# Reshaping a nanobody against a bacterial MPN domain protein

A tryptophan sits in a loop of this bacterial MPN domain-containing protein, a few residues along from an aspartate flanked by prolines. With a nearby helix that carries a histidine, a leucine and a glutamate, it forms a site that is part greasy and part polar.

The target sequence, which may be one domain of the full protein: MTPTALFVPSAAFATMIGHMYDGYPLEACGLLIGSGQRVDRFVPCTNLSRSARVYTIDPKEHLRAERDADDAGREVIGVVHSHTHSEPYPSPTDVAQAPDPSWHYVIVSLKREAPETRSYRIVDGEISEEPIAVA

The starting nanobody: QLQLVESGGGLVQAGGSLRLSCTASGRTVMMGWFRQGPGKEREFVARIYWASGATYYADSVKGRFTISRDNAKNTLYLQMNSLKSEDTAVYYCAATLLFPGVEPDEWESWGKGTRVTVSS

Folding the sequences together gives this model.
């Protein structure tokens, strides 16, 4: 059985990648708004951290995204952050700080000339990859 | 500054149950419980992501403790069942607007604690 893909609109995907590059060489982050396996939009956020391995979403932006999603009958369903010097794979810190097992954990690696984007589920400390479908 | 007020601590017989409460003065992202036993360092017990209610527990309390929240009352709970003498501790409510792990220094706001004593 093929794993169910995370569906990301092309406009949201482009905005997401652009935001990650805008933050280079520092990690950038943002939130995915949607429902289940379908992303409606990407919300660019401010990373308060200066670490290449850790991100800290601005609390005001996070709380606003939660409120706006709820008001629209949607949810925050995931988080996107960049890895400026490493592979697109969750770090031990990413796993430890994952707030919700139902989220999609998307990582954009900027280690190489072209961005490499992967999406993961993190359930009980176990990492599994899911495909991304951009349309 | 976020204020956290715990209540519900007391003396309980081993095997018994106790429910702790913590009222927060404002908005939070993550809330949790820590405890500090006699002569020990403060240790993680459980946390809850406020928006979704997703939970995470220390191995030592899984299956016995349940963390929950009431959004309308801005109140965090810890239901403690099948209590053991090693559960004797001061229990602290904690909160942060960030995504913490299980280390106390990752949490921004703390209550003053409520004492739980489990007698044999």
């Amino acid at each position: 059985m093929t794993p169910t893909a995370l569906f990301v609109p092309s406009a949201a995907f482009a905005t997401m990648i652009g935001h990650m590059y805008d933050g280079y060489p520092l990690e950038a982050c943002g939130l995915l708004i949607g429902s289940g396996q379908r992303v409606d939009r990407f919300v660019p956020c401010t990373n308060l951290s200066r670490s290449a391995r850790v991100y800290t979403i601005d609390p005001k932006e996070h709380l606003r995204a939660e409120r706006d999603a709820d008001d629209a009958g949607r949810e925050v369903i995931g988080v996107v952050h960049s890895h400026t010097h490493s592979e697109p794979y969750p770090s031990p810190t990413d796993v430890a700080q994952a707030p919700d097992p139902s989220w999609h954990y998307v990582i954009v690696s900027l280690k190489r000339e072209a961005p490499e984007t992967r999406s993961y589920r993190i359930v009980d400390g176990e990492i599994s990859e899911e495909p991304i479908a951009v349309a | 500054q976020l204020q956290l007020v715990e209540s519900g601590g007391g003396l309980v017989q081993a095997g018994g149950s106790l429910r702790l409460s913590c009222t927060a003065s404002g908005r939070t992202v993550m809330m949790g419980w820590f405890r500090q036993g006699p002569g020990k360092e403060r240790e993680f017990v459980a946390r809850i992501y406020w928006a979704s209610g997703a939970t995470y527990y220390a191995d030592s309390v899984k299956g016995r403790f349940t963390i929950s929240r009431d959004n309308a009352k801005n109140t965090l709970y810890l239901q403690m069942n099948s209590l053991k003498s090693e559960d004797t501790a001061v229990y602290y409510c904690a909160a942060t607007l960030l995504f913490p792990g299980v280390e106390p220094d990752e949490w921004e706001s703390w209550g003053k604690g409520t004492r739980v004593t489990v007698s044999s």

Each mutant is built on the best design so far, called the template, and compared with it. All structures and shifts in binding are computed predictions that no experiment has checked. Numbering runs sequentially along each chain and follows no antibody scheme.

## Phe99Ala

Phe99Ala is predicted to destabilize the complex severely. In the template, this CDR3 phenylalanine rests against the target's His62, Gln97, Pro99 and Trp103, and its backbone hydrogen-bonds to Gln97. With alanine, no reliable binding arrangement emerges. The backbone is still available, so the likely problem is that a methyl group cannot fill the ring's space.

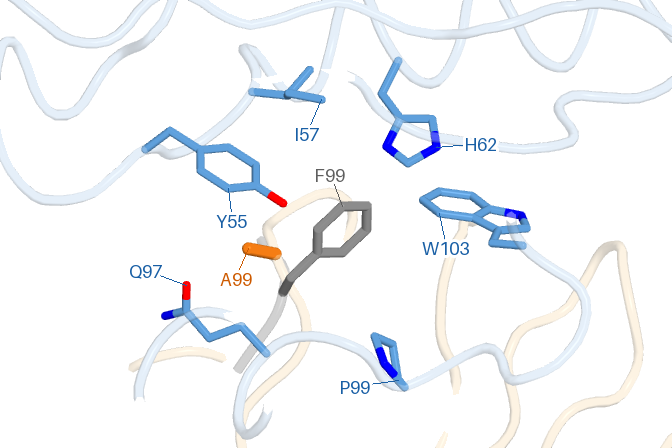
Phe99Ala, with the old side chain in gray, the new one in orange and target residues, including His62, Gln97, Pro99 and Trp103, in blue. Here and below, any dashes link polar atoms that lie close in one sampled model; some don't hold up in repeat predictions, and the text doesn't count them.

## Ala51Ser

In CDR2, Ala51Ser brings a large predicted loss of stability. The template's alanine lies against the target's Glu66, whereas the mutant cannot be placed with confidence. Serine adds only a hydroxyl, but a polar group can be costly if it gives up water without finding a well-aligned partner.

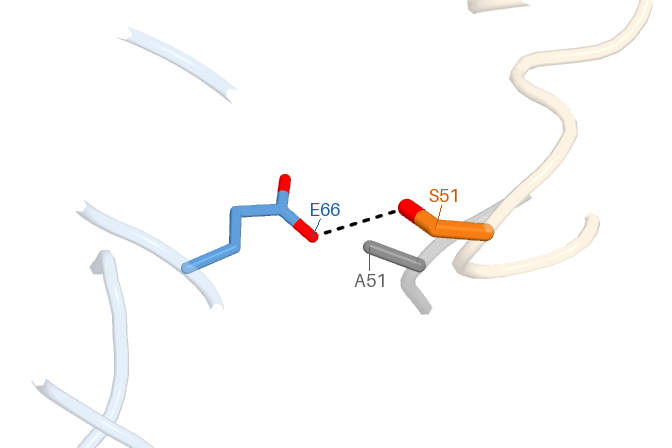
Ala51Ser beside the target's Glu66.

## Ala54Val

Ala54Val, also in CDR2, is predicted to destabilize the complex strongly. Alanine sits against the target's Asp100, and with valine the binding mode becomes uncertain. Valine branches right next to the backbone and may need more room than this spot offers.

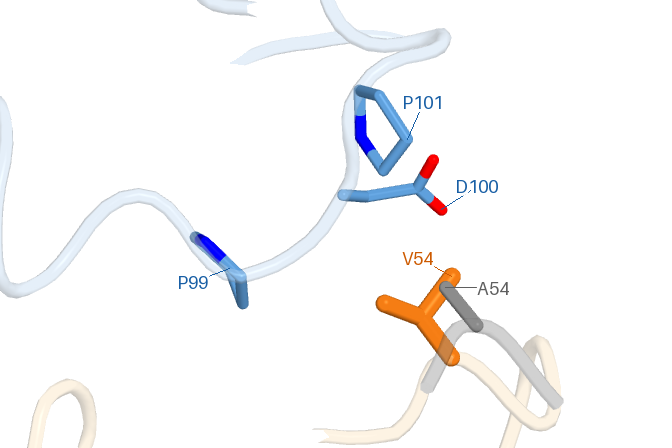
Ala54Val with the target's Pro99, Asp100 and Pro101.

## Arg47Val

The modelled complex is far less stable with Arg47Val. From the base of CDR2, the arginine hydrogen-bonds to the backbone of the target's Ala96 and Ala98. Valine has neither the reach nor the side-chain donors to do this, which may be why the mutant finds no convincing fit.

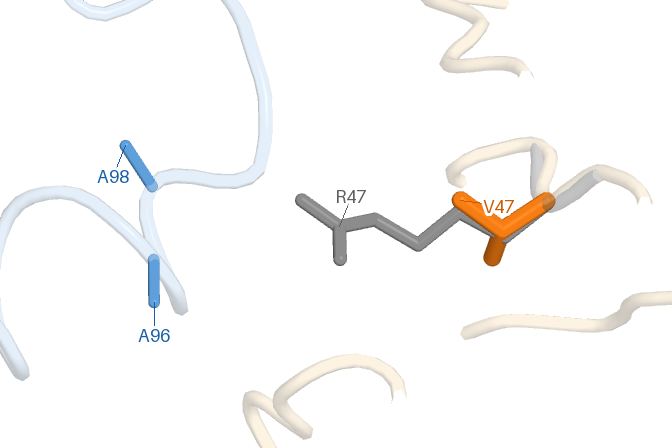
Arg47Val laid onto the template's pose, near the target's Ala96 and Ala98.

## Glu106Leu

Glu106Leu is predicted to leave stability about the same. The CDR3 glutamate hydrogen-bonds to the target's Gln97, which leucine only grazes. That bond seems to be worth little, perhaps because water can replace it. The starting design remains the template.

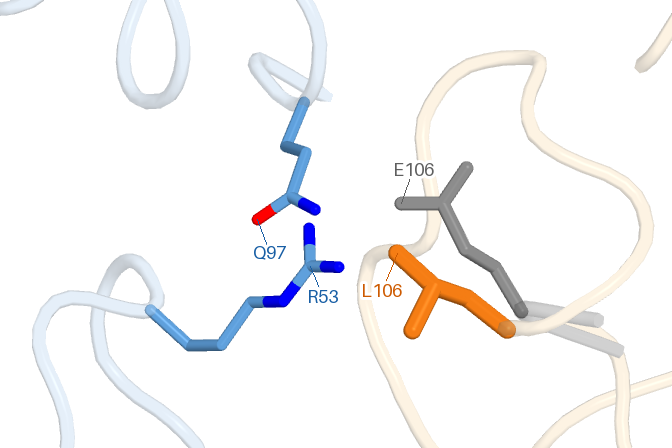
Glu106Leu with the target's Arg53 and Gln97.

## Val29Ile/Asp105Ser

Together, Val29Ile/Asp105Ser are predicted to stabilize the complex. In CDR1, valine leans on His62 and Leu63 of the target helix, and isoleucine keeps both while also reaching Pro59. Position 105 in CDR3 has no lasting contact with the target before or after.

Wider hydrophobic coverage of the helix is a plausible explanation, but neither substitution is tested alone, so neither can take the credit. Both pass into the new template.

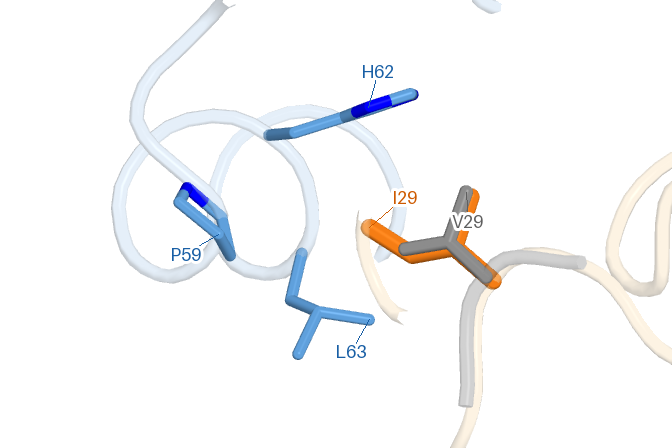
Val29Ile against the target's Pro59, His62 and Leu63.

## Phe99Glu

Phe99Glu is predicted to destabilize the complex sharply. In the current template, the ring touches the target's Ile57, His62, Gln97, Pro99 and Trp103, while the glutamate mutant has no dependable pose. Like alanine, glutamate removes the aromatic surface, and it probably pays extra for bringing a charge among largely nonpolar neighbors.

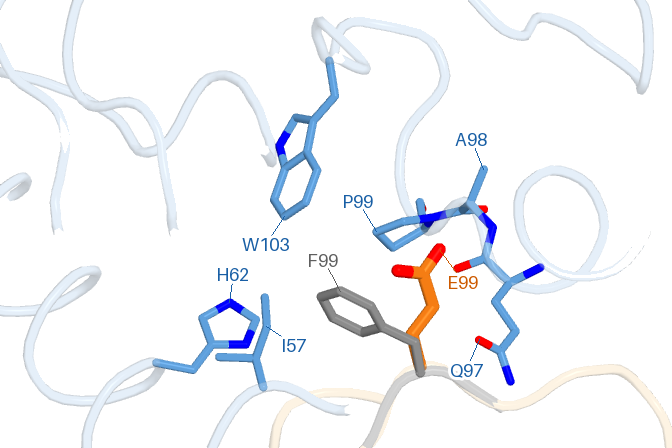
Phe99Glu laid onto the template's pose, among target residues including Ile57, His62, Pro99 and Trp103.

## Ala54Asn

With Ala54Asn, predicted stability falls steeply. Asparagine could in principle hydrogen-bond to the target's Asp100, which the alanine touches, yet no well-defined complex results. Since nonpolar valine and polar asparagine fare alike, size is the likelier obstacle.

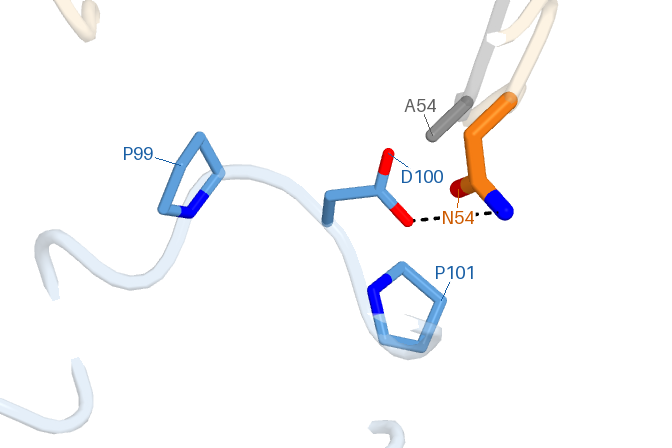
Ala54Asn next to the target's Pro99, Asp100 and Pro101.

## Glu108Asp

Glu108Asp is essentially neutral for the modelled complex. This substitution late in CDR3 shortens the side chain and keeps its charge, and neither version holds a contact with the target. The template keeps its glutamate.

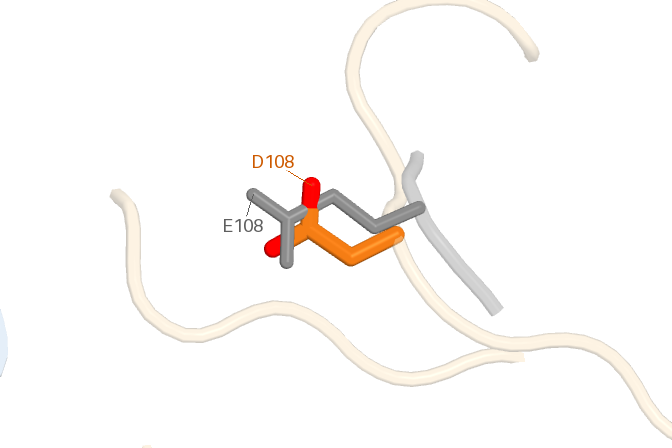
Glu108Asp, with no target residue close enough to be drawn.

## Tyr49Trp

Tyr49Trp is predicted to destabilize the complex greatly. The CDR2 tyrosine hydrogen-bonds to the target's His62 and Glu66, and it nestles against both as well as Asp100 and Trp103. Tryptophan leaves the nanobody without a trustworthy placement. Although aromatic, it is bulkier and lacks the hydroxyl, so it probably cannot reproduce that geometry.

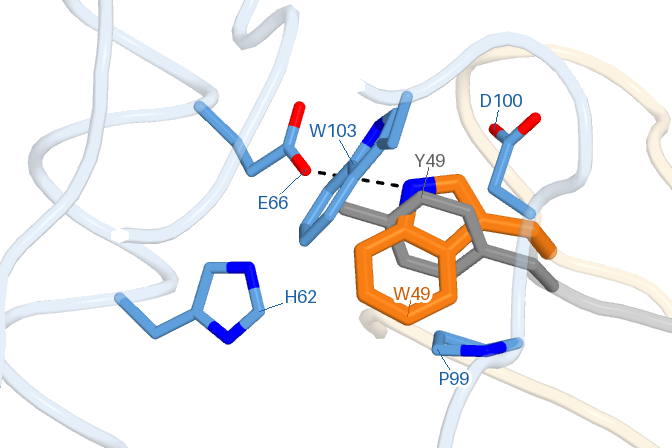
Tyr49Trp among the target's His62, Glu66, Pro99, Asp100 and Trp103.

## Tyr49Val

Tyr49Val makes the predicted complex far less stable. Valine gives up both the ring and the hydroxyl that bonds to the target's His62 and Glu66, and its binding mode is unresolved. Taken with the tryptophan mutant, this suggests that the position needs tyrosine's particular pairing of a flat ring and a polar tip.

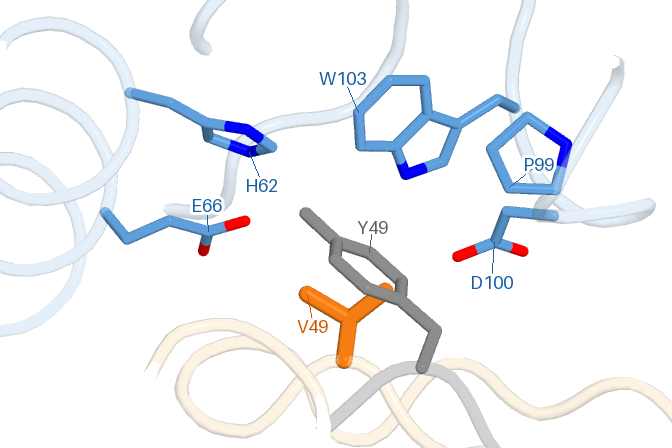
Tyr49Val with the target's His62, Glu66, Pro99, Asp100 and Trp103.

## Ile29Ser/Ala51Tyr

The double mutant Ile29Ser/Ala51Tyr is predicted to destabilize the complex heavily. In the template, the isoleucine covers the target's Pro59, His62 and Leu63, and the alanine meets Glu66 on the same helix. The mutant yields no credible arrangement. Serine may sacrifice hydrophobic contact and tyrosine may crowd the helix, but their effects cannot be separated.

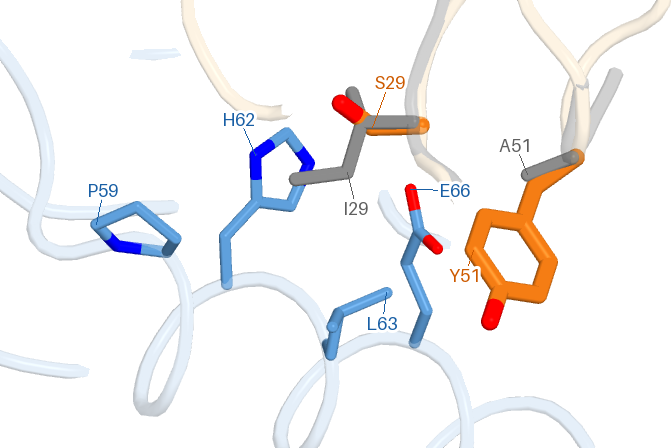
Ile29Ser/Ala51Tyr laid onto the template's pose, along the target's Pro59, His62, Leu63 and Glu66.

## Met30Tyr/Phe99Leu

A large predicted destabilization follows Met30Tyr/Phe99Leu. In CDR1, tyrosine rests on the target's Pro99 just as methionine does. Leucine keeps the phenylalanine's contacts with the target's Gln97 and Pro99 but loses Ile57, His62 and Trp103.

Elsewhere, the nanobody's Arg27 gains a salt bridge to target Asp70 and its Leu98 meets target Pro59, while its Arg47 loses the hydrogen bond to the backbone of target Ala98. The smaller footprint at nanobody position 99 fits the other results there, though Met30Tyr may share the blame.

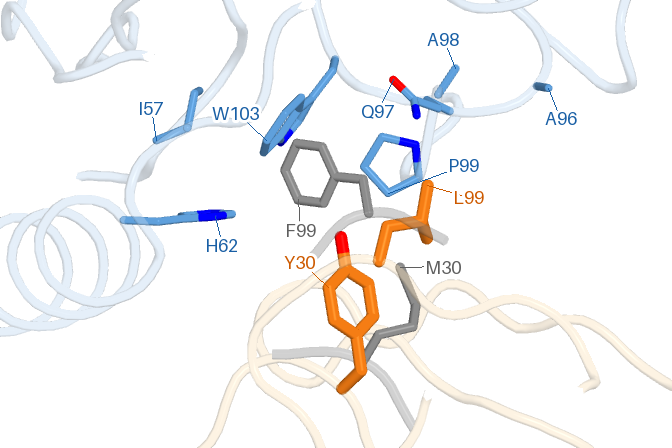
Met30Tyr/Phe99Leu with target residues including Ile57, His62, Gln97, Pro99 and Trp103.

## Val102Gly

Val102Gly is predicted to destabilize the complex. This CDR3 valine has no persistent contact with the target, and glycine merely brushes the target's Gln97.

The surrounding interface shifts, however. The nanobody's Leu97 and Pro100 pick up target Leu63 and Tyr55, respectively, and its Phe99 forms a backbone-to-backbone hydrogen bond with target Ile57. Meanwhile, its Met30 lets go of target Pro99, and its Tyr49 of target Asp100. These mixed changes do not clearly explain the outcome, although glycine may make the loop more flexible and so costlier to hold in place.

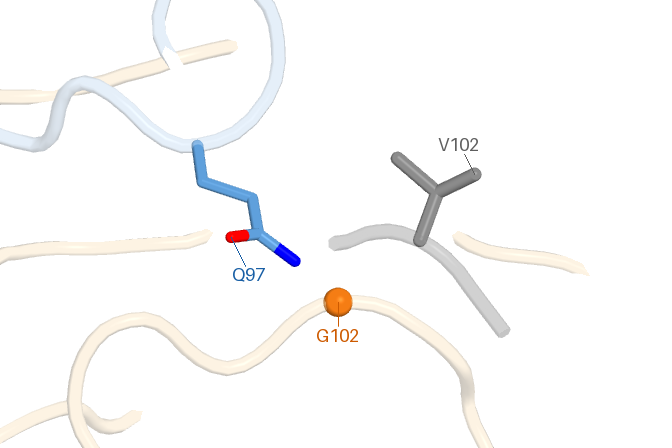
Val102Gly near the target's Gln97, with the template laid onto the mutant's pose.

## Leu98Thr

Leu98Thr is predicted to stabilize the complex. The template's CDR3 leucine only skims the target's Thr56 and Pro59, whereas threonine settles against Thr56. A shorter, partly polar side chain may suit this loop better, even though the nanobody's Tyr49 loses contact with target Asp100. This mutant becomes the template.

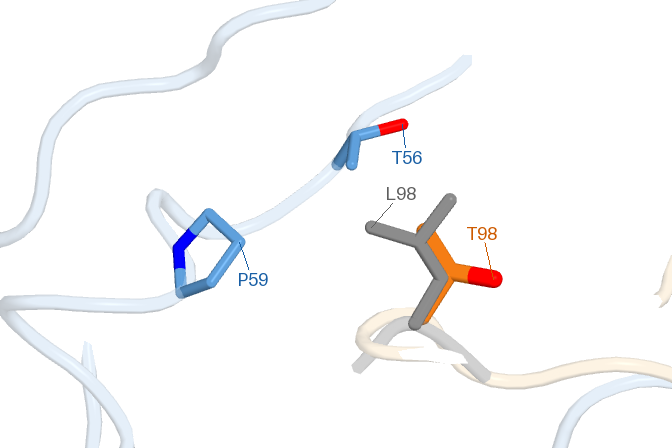
Leu98Thr beside the target's Thr56 and Pro59.

## Pro100Val

The modelled complex gains stability with Pro100Val. Both proline and valine make only glancing contact with the target's Ala96 and Gln97, so direct contacts do not explain the gain. Next door, the nanobody's Phe99 now reaches target Tyr55, while its Met30 loses target Pro99. Removing proline's backbone constraint may let CDR3 seat the phenylalanine more fully. The substitution is kept.

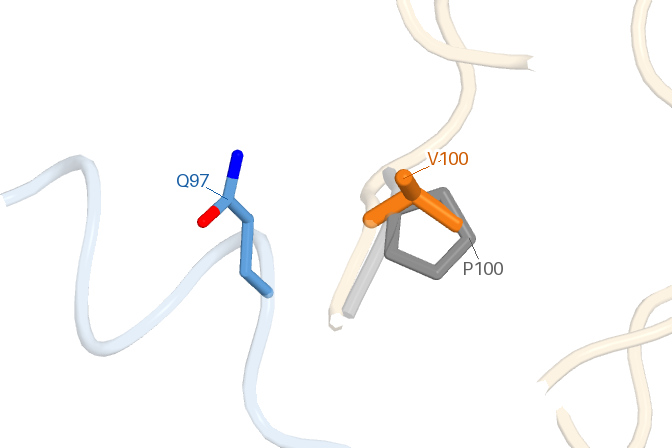
Pro100Val near the target's Gln97.

## Val29Ile/Leu98Thr/Pro100Val/Asp105Ser

The best design of the series carries Val29Ile/Leu98Thr/Pro100Val/Asp105Ser. It is predicted to form a far more stable complex than the starting nanobody, and its interface is modelled with confidence.

Its sequence: QLQLVESGGGLVQAGGSLRLSCTASGRTIMMGWFRQGPGKEREFVARIYWASGATYYADSVKGRFTISRDNAKNTLYLQMNSLKSEDTAVYYCAATLTFVGVEPSEWESWGKGTRVTVSS

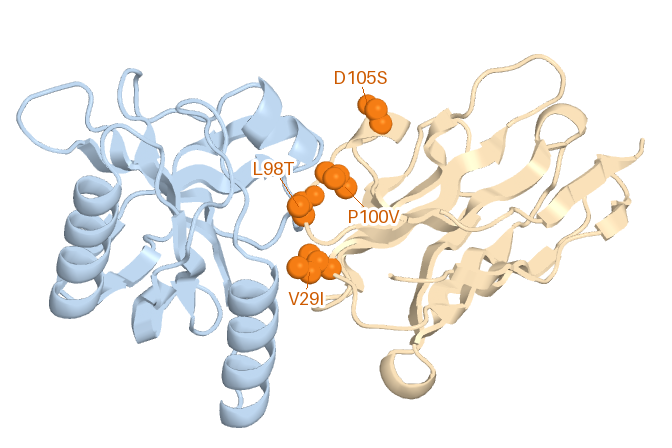
The whole final complex, with the target in pale blue, the nanobody in pale orange and the side chains that differ from the start as orange spheres.

## What this target wants from a binder

The predictions favor an interface built on two aromatic nanobody residues. Phe99 spreads across the target's Tyr55, Ile57, His62, Gln97, Pro99 and Trp103. Tyr49 shares His62, Pro99 and Trp103 with it and hydrogen-bonds to His62 and Glu66. In support, the nanobody does best with a long hydrogen-bond donor, Arg47, reaching the target backbone at Ala98, and with small alanines at positions 51 and 54.

Around that core, the favored nanobody has threonine at 98 against the target's Thr56 and valine in place of proline at 100. It also has isoleucine at 29 on the target helix, a benefit seen only together with serine at 105. Its positions 106 and 108 each tolerate the one substitution tried.

The predictions argue against shrinking or charging the nanobody's Phe99, swapping its Tyr49 for a larger ring or a small aliphatic group, shortening Arg47 to valine, or enlarging either alanine. They also disfavor glycine at its position 102, a reminder that a residue can matter without steadily touching the target.